Scientist: Our target is a bacterial response regulator receiver domain-containing protein, with the sequence: MTQLKRILHIDDDDDIREIVGIALRDVGGFELAQGSAGKDAAGIARDFRPDLVILDMMMPHMDGRATLEALRAEPGLEDVPAIFMTAKTGGEIDGVAADSGAIAVITKPFDVMTLCDEVQDAWSRCGEARRAG

The starting design is a 72-residue minibinder: QNKFDSKDSDKKRDKLIEKLLKYLERKIKEFNKHAGSEEVDEEDIERFIQLIEQIINVFLRYLKKEIERARR

Folding the sequences together gives this model.
């Protein structure tokens, strides 16, 4: 029933947004909305109604955690699944993502060839946890 | 050739590579147009290098898979 269709992506890097757009929208066929700042995320999501959000963790002023909190304050998005993207690969980042309620973390530079599969796999694992729980 | 999903994967890979190369070409032209100006700082150079690294990693993974395929 829950097919992944609409993805919201927030990243302040124009090149990352373009590359993600090529991978997810142009090649992967997902519906993709994008924003350049965390402060814009809730407004975009209100109209777009994403099934999943992908958030840059390290954004100026409003990082990925704060952005996810703002998104989940929107009616209908209280439980929206999130994936964080980060430039750092430290082991402590997995702990931070878990504390914030994200379903996965993707490190930069990411593999553009496998991005669709990584996103779909995280979505599927989230669906399995909901059914078991 | 159902086990040969490689045909669809090859088409998706080729499309991805084509679009990435077109984007890189555009960014190179933009960078060269501004190269002598004060508008290009160290942060712009770093972002450009990161874009190149991202695209090169795609090519390196493709080459690695093709070498593994040939050895089978």
């Amino acid at each position: 029933m829950t097919q992944l269709k609409r993805i919201l992506h927030i990243d302040d890097d124009d090149d990352i947004r373009e590359i993600v757009g090529i991978a997810l929208r142009d090649v992967g066929g997902f519906e993709l909305a994008q924003g350049s700042a965390g402060k814009d995320a809730a407004g975009i999501a209100r109209d777009f109604r994403p099934d999943l959000v992908i958030l840059d963790m390290m954004m100026p002023h409003m990082d990925g955690r704060a952005t996810l909190e703002a998104l989940r304050a929107e009616p209908g998005l209280e439980d929206v699944p999130a994936i964080f993207m980060t430039a750092k690969t430290g082991g402590e980042i997995d702990g931070v993502a878990a504390d914030s309620g994200a379903i996965a973390v993707i490190t930069k530079p990411f593999d553009v060839m496998t991005l669709c599969d990584e996103v779909q796999d995280a979505w599927s694992r989230c669906g399995e946890a909901r059914r078991a729980g | 050739q159902n086990k040969f999903d490689s045909k669809d994967s090859d088409k998706k890979r080729d499309k991805l590579i084509e679009k990435l190369l077109k984007y890189l070409e555009r960014k190179i032209k933009e960078f060269n147009k501004h190269a002598g100006s004060e508008e290009v700082d160290e942060e712009d150079i770093e972002r450009f290098i990161q874009l190149i690294e991202q695209i090169i990693n795609v090519f390196l993974r493709y080459l690695k898979k093709e070498i593994e395929r040939a050895r089978r």

How does it sit?

Colleague: All structures and binding effects here are computed, with no experimental measurements behind them. Two binder helices contact the target. On the first, Leu16 and Leu20 cover a hydrophobic patch that includes the target's Ile19, Ala23, Val27, Val112 and Met113. On the second, Leu51, Gln54 and Val58 extend the packing. The binder's Lys19, Lys27 and Arg61 form salt bridges with the target's Asp26, Asp15 and Asp111, respectively.

Scientist: The first round changes the binder by K19Y+Q54E. What happens?

Colleague: Predicted binding is weaker, and no reliable pose emerges. Tyrosine cannot keep Lys19's salt bridge to the target's Asp26. Glutamate puts a charge where Gln54, on the second helix, lies against the target's Ile19, Pro109 and Phe110. Either could be responsible.

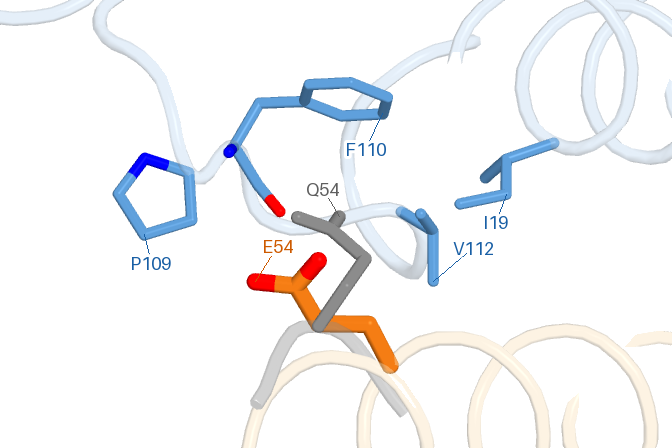
Q54E near the target's Ile19, Pro109 and Phe110, with the old side chain gray, the new one orange and target residues blue. Each close-up shows one of several predicted models, with close polar atoms joined by dashes; some don't hold up in repeat predictions, and the text doesn't count them.

Scientist: What about Y23R+L51M?

Colleague: Predicted affinity falls, and the placement becomes uncertain. Tyr23, on the first helix, hydrogen-bonds to the target's Asp15 and rests against Glu18, while Leu51 touches Asp15 and Ile19. Arginine suits acidic neighbors in principle, but two more flexible side chains may pack less neatly.

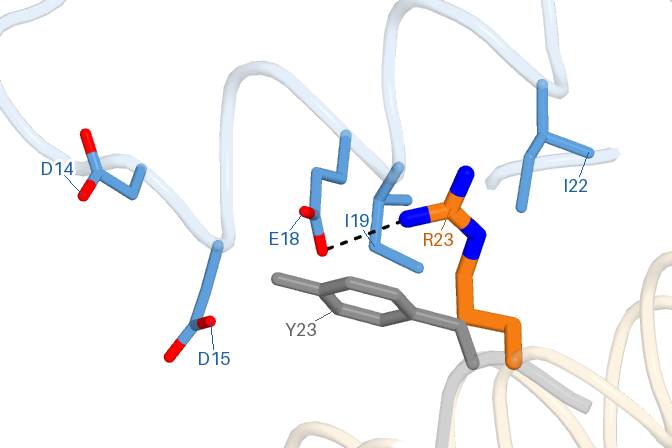
Y23R beside the target's Asp15, Glu18 and Ile19.

Scientist: And L20A+R47Y?

Colleague: That pair is predicted to weaken binding, leaving no dependable pose. Alanine may be too short to cover the target's Ile19 as Leu20 does. Arg47, on the second helix, only grazes the target's Asp12, Asp13 and Asp15, but its share cannot be separated.

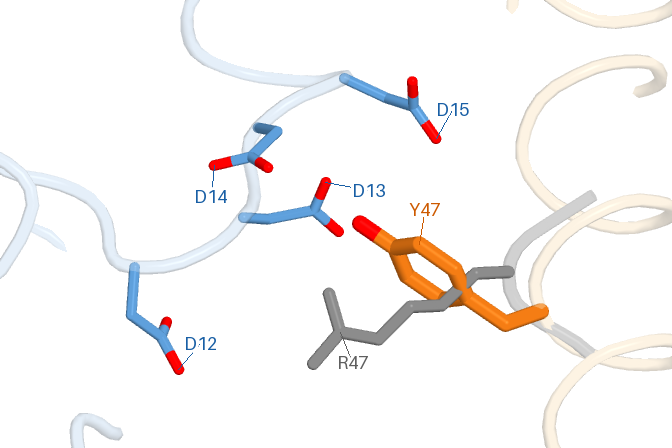
R47Y overlaid on the earlier pose, near the target's Asp12, Asp13 and Asp15.

Scientist: How does I28T+V58A fare?

Colleague: Predicted affinity rises, making this the current lead. Position 28, on the first helix, has no steady target contact before or after. Val58 presses on the target's Val112 and Met113, whereas alanine just brushes them. The binder's Leu20 gains contact with Ile22, and its Tyr23 with Ile19, though the Lys19 salt bridge and Leu51's contact with Ile19 disappear. The smaller side chain may let the helices settle differently, but neither mutation is tested alone.

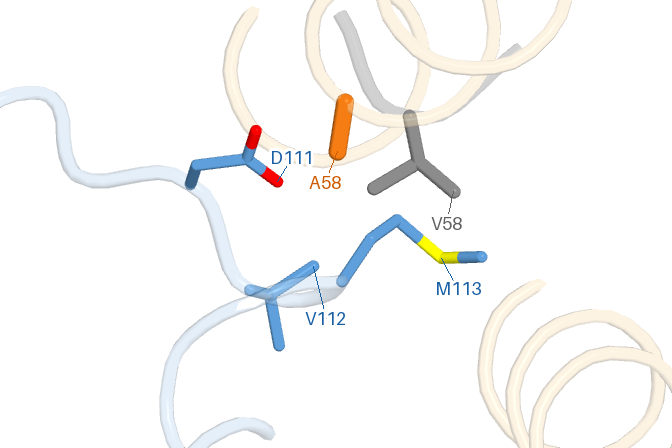
V58A facing the target's Asp111, Val112 and Met113.

Scientist: What does R47E do to that lead?

Colleague: It is predicted to weaken binding, so it is dropped. In the current lead, Arg47 forms a salt bridge with the target's Asp13. Glutamate makes no steady contact, and this acidic stretch probably repels it.

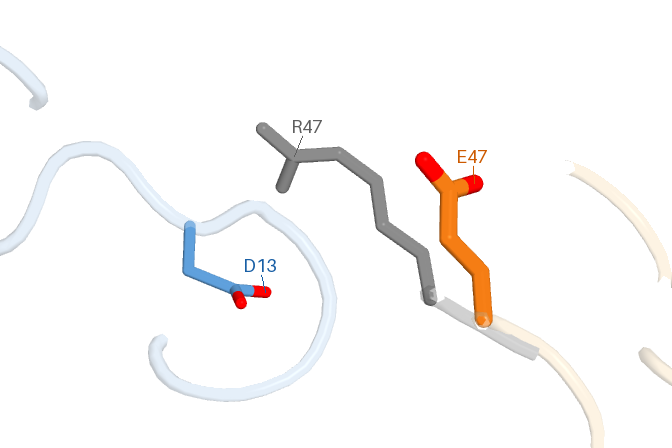
R47E near the target's Asp13.

Scientist: And R61H?

Colleague: Predicted binding is stronger, and the mutation joins the current lead. On the second helix, Arg61's salt bridge to the target's Asp111 gives way to a histidine hydrogen bond, with added packing against Met113. The compact ring seems to suit a spot with both polar and hydrophobic neighbors.

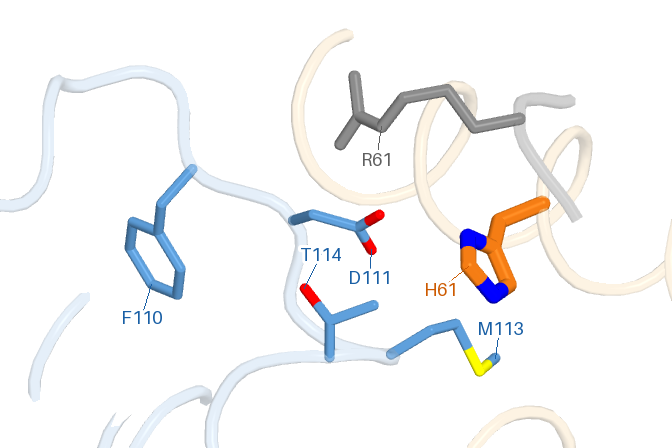
R61H beside the target's Asp111 and Met113.

Scientist: What comes of R13L+H61K?

Colleague: Predicted affinity falls sharply, with no trustworthy pose. Arg13, on the first helix, and His61 both lie against the target's Met113, so changing them together may disturb its surroundings. Lysine could pair with Asp111, but it lacks histidine's flat ring.

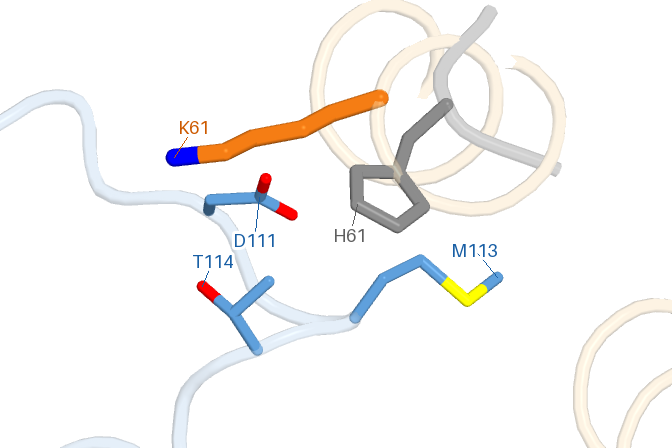
H61K overlaid on the earlier pose, near the target's Asp111 and Met113.

Scientist: How about F4M?

Colleague: Predicted binding is essentially unchanged, and the lead stays. Phe4 sits in a loop and only skims the target's Asp117, while methionine makes no steady contact. The binder's Arg47 also loses its salt bridge, which this local swap does not readily explain.

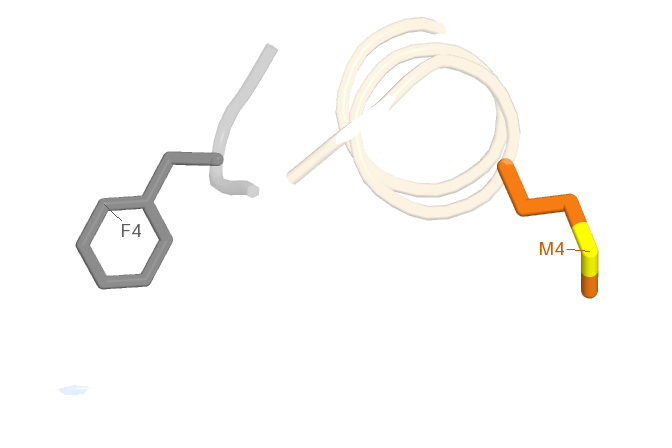
F4M with the old binder overlaid on the new pose, and no target residue close enough to draw.

Scientist: What about Y23F+R47Y?

Colleague: Predicted affinity holds about level, so neither is kept. Phe23 loses the hydrogen bond to the target's Asp15 but packs against Ile19 and Ile22. Tyr47 trades the salt bridge for hydrogen bonds to Asp13 and Asp15. The binder's Arg26 gains a salt bridge to Glu18 and its Ile55 reaches Ile19, while Leu20 and Gln54 lose some packing. Gains and losses may cancel.

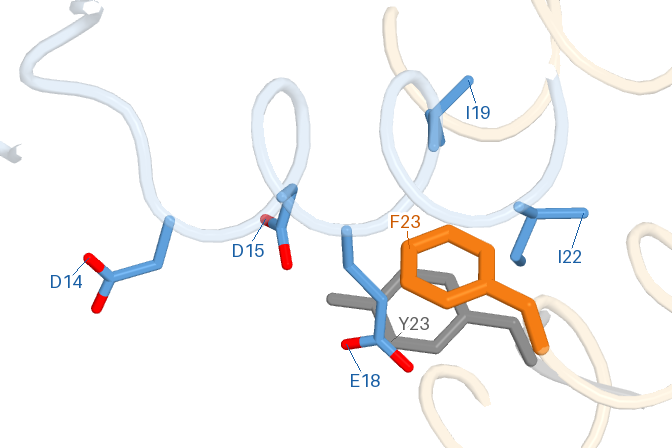
Y23F among the target's Asp15, Glu18, Ile19 and Ile22.

Scientist: And L16R+K19W?

Colleague: Predicted binding is much weaker, and the pose is unresolved. Leu16 nestles among the target's Ile22, Ala23, Val27, Val112 and Met113, where burying a charge is probably costly. Tryptophan also adds bulk where Lys19 meets Ile22 and Asp26.

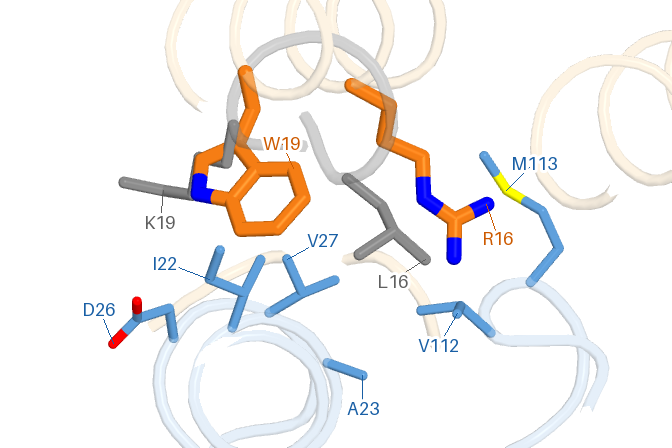
L16R+K19W overlaid on the earlier pose, near the target's Ile22, Asp26, Val27 and Val112.

Scientist: What does K15P+L20R give?

Colleague: A large fall in predicted affinity, without a settled pose. Lys15 touches the target's Val27 and hydrogen-bonds to the Asp26 backbone. Proline cannot make that bond and may kink the first helix. Arginine brings a charge to Leu20's place against the target's Ile19, Ile22 and Val112.

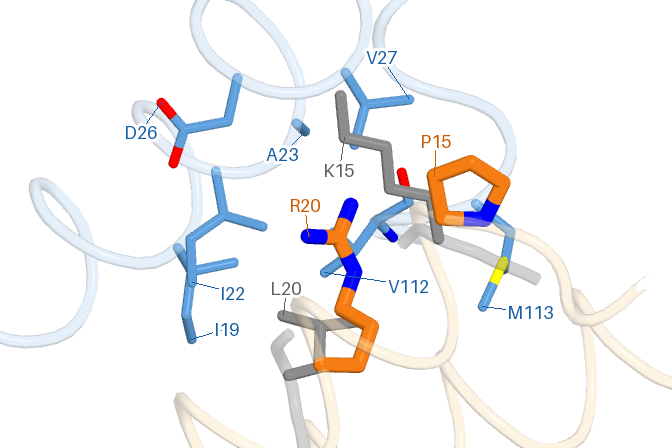
K15P+L20R overlaid on the earlier pose, near the target's Ile19, Ile22, Asp26 and Val27.

Scientist: Then R13A+L51F?

Colleague: They are predicted to weaken binding greatly, and the binder has no clear placement. Alanine removes most of the side chain that rests on the target's Met113. Phenylalanine may crowd Asp15 and Ile19, which Leu51 touches in the current lead.

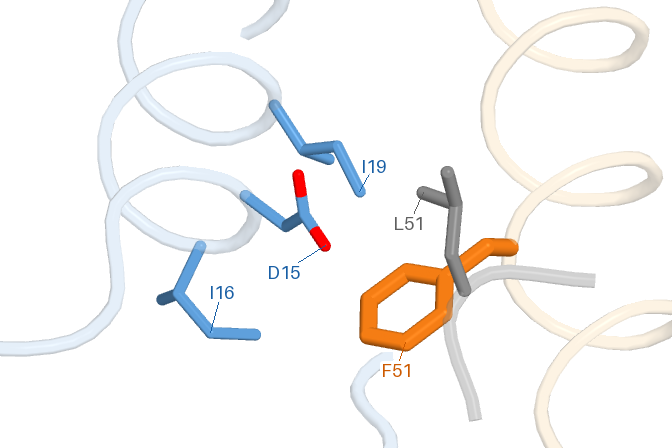
L51F beside the target's Asp15, Ile16 and Ile19.

Scientist: How does K19F+L51K compare?

Colleague: Predicted affinity falls steeply, with no convincing pose. Lysine at 51 could pair with the target's Asp15, but its charge would also sit by hydrophobic Ile19. A rigid ring replacing Lys19 may fit poorly against Ile22 and Asp26.

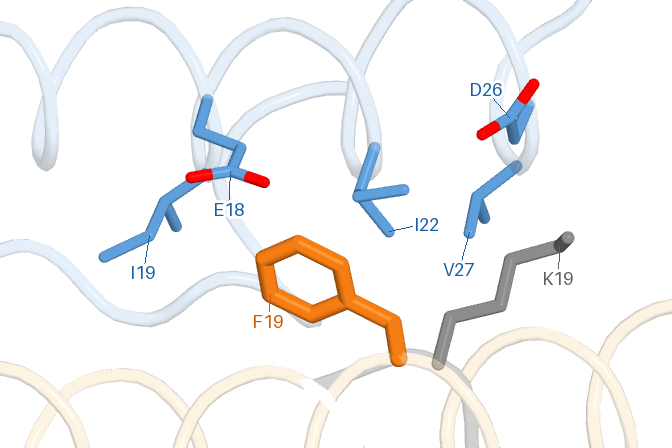
K19F near the target's Ile22 and Asp26.

Scientist: What about Q54L+H61R?

Colleague: Predicted binding stays about the same, so the lead stands. Leu54 gives up glutamine's hydrogen bond to the target's Phe110 backbone, keeps its packing and adds Val112. Arg61 restores the Asp111 salt bridge but loses Met113. Since histidine does better there in the earlier round, the reversal may mask a gain from leucine.

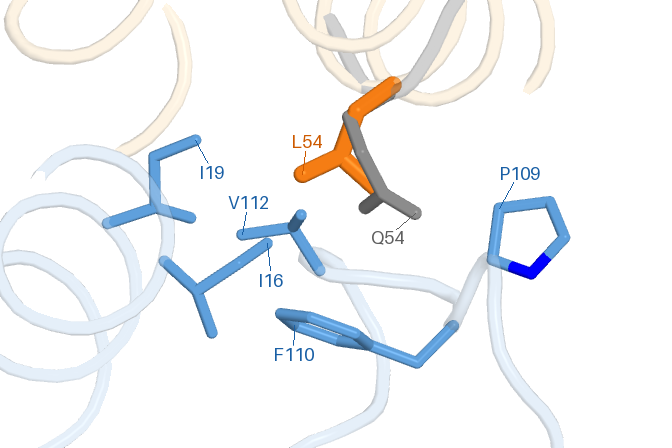
Q54L against the target's Ile19, Pro109, Phe110 and Val112.

Scientist: And Q54M+N57V?

Colleague: There is little change in predicted affinity, and neither is retained. Met54 reaches the target's Ile16 and Val112 but loses Pro109 and the backbone hydrogen bond, perhaps an even trade. Nearby on the second helix, Asn57 only grazes Pro109, and valine finds no steady partner.

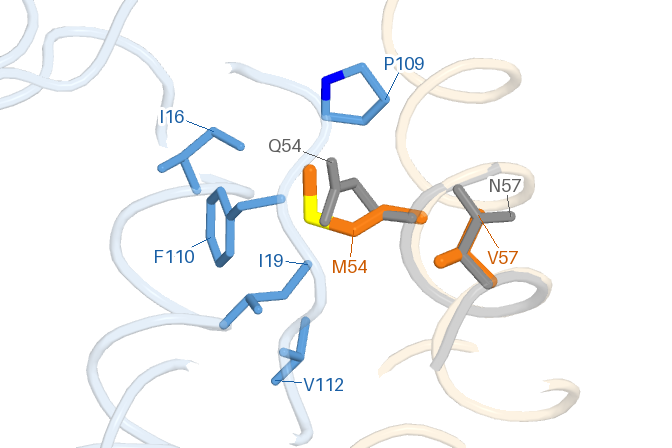
Q54M+N57V near the target's Ile16, Ile19, Pro109, Phe110 and Val112.

Scientist: What happens with K19L+Q54L?

Colleague: The pair is predicted to strengthen binding and becomes the current lead. The binder's Leu19 keeps lysine's contact with the target's Ile22 but leaves Asp26, where the salt bridge is already gone. Leu54 packs against the target's Ile19, Pro109, Phe110 and Val112, while His61 loses packing on Asp111 but keeps its hydrogen bond. Better hydrophobic coverage is a plausible reason, though neither leucine is isolated.

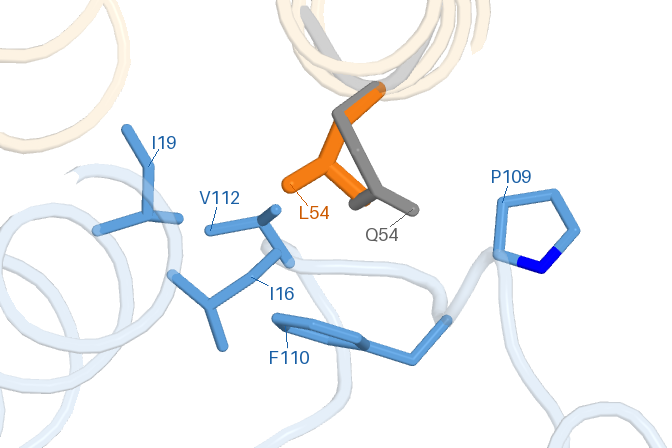
Q54L beside the target's Ile19, Pro109, Phe110 and Val112.

Scientist: Which design is best overall?

Colleague: The one carrying K19L+I28T+Q54L+V58A+R61H. Its predicted binding is far stronger than the start's, and its interface is modelled with confidence. Its sequence is: QNKFDSKDSDKKRDKLIELLLKYLERKTKEFNKHAGSEEVDEEDIERFIQLIELIINAFLHYLKKEIERARR

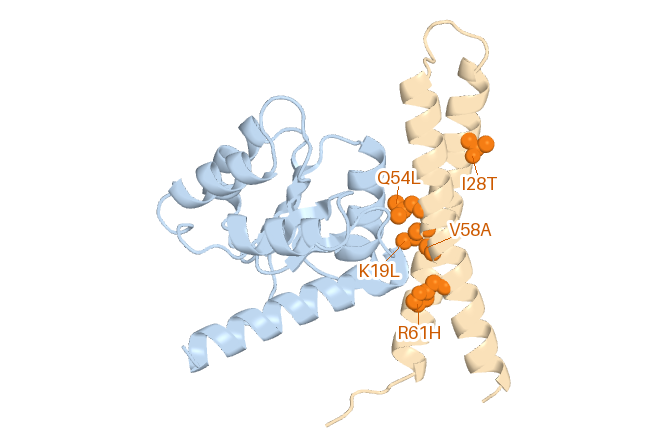
The final complex, with the target pale blue, the binder pale orange and side chains that differ from the start as orange spheres.

Scientist: So what does this target want from a binder?

Colleague: The predictions favor medium-sized aliphatic side chains over the target's Ile19, Ile22, Val27, Phe110, Val112 and Met113. The binder supplies leucines at 16, 19, 20, 51 and 54, with a small alanine at 58. Around that patch, they favor His61 bridging the target's Asp111 and Met113, an aromatic ring at 23 and Lys27 beside Asp15, and Lys15 reaching the Asp26 backbone.

They disfavor a negative charge at 47, near the target's Asp13. Also best avoided are charges at 16, 20, 51 or 54, aromatic rings at 19 or 51, proline at 15 and replacing Arg13, though these cautions come from paired mutations and are less certain.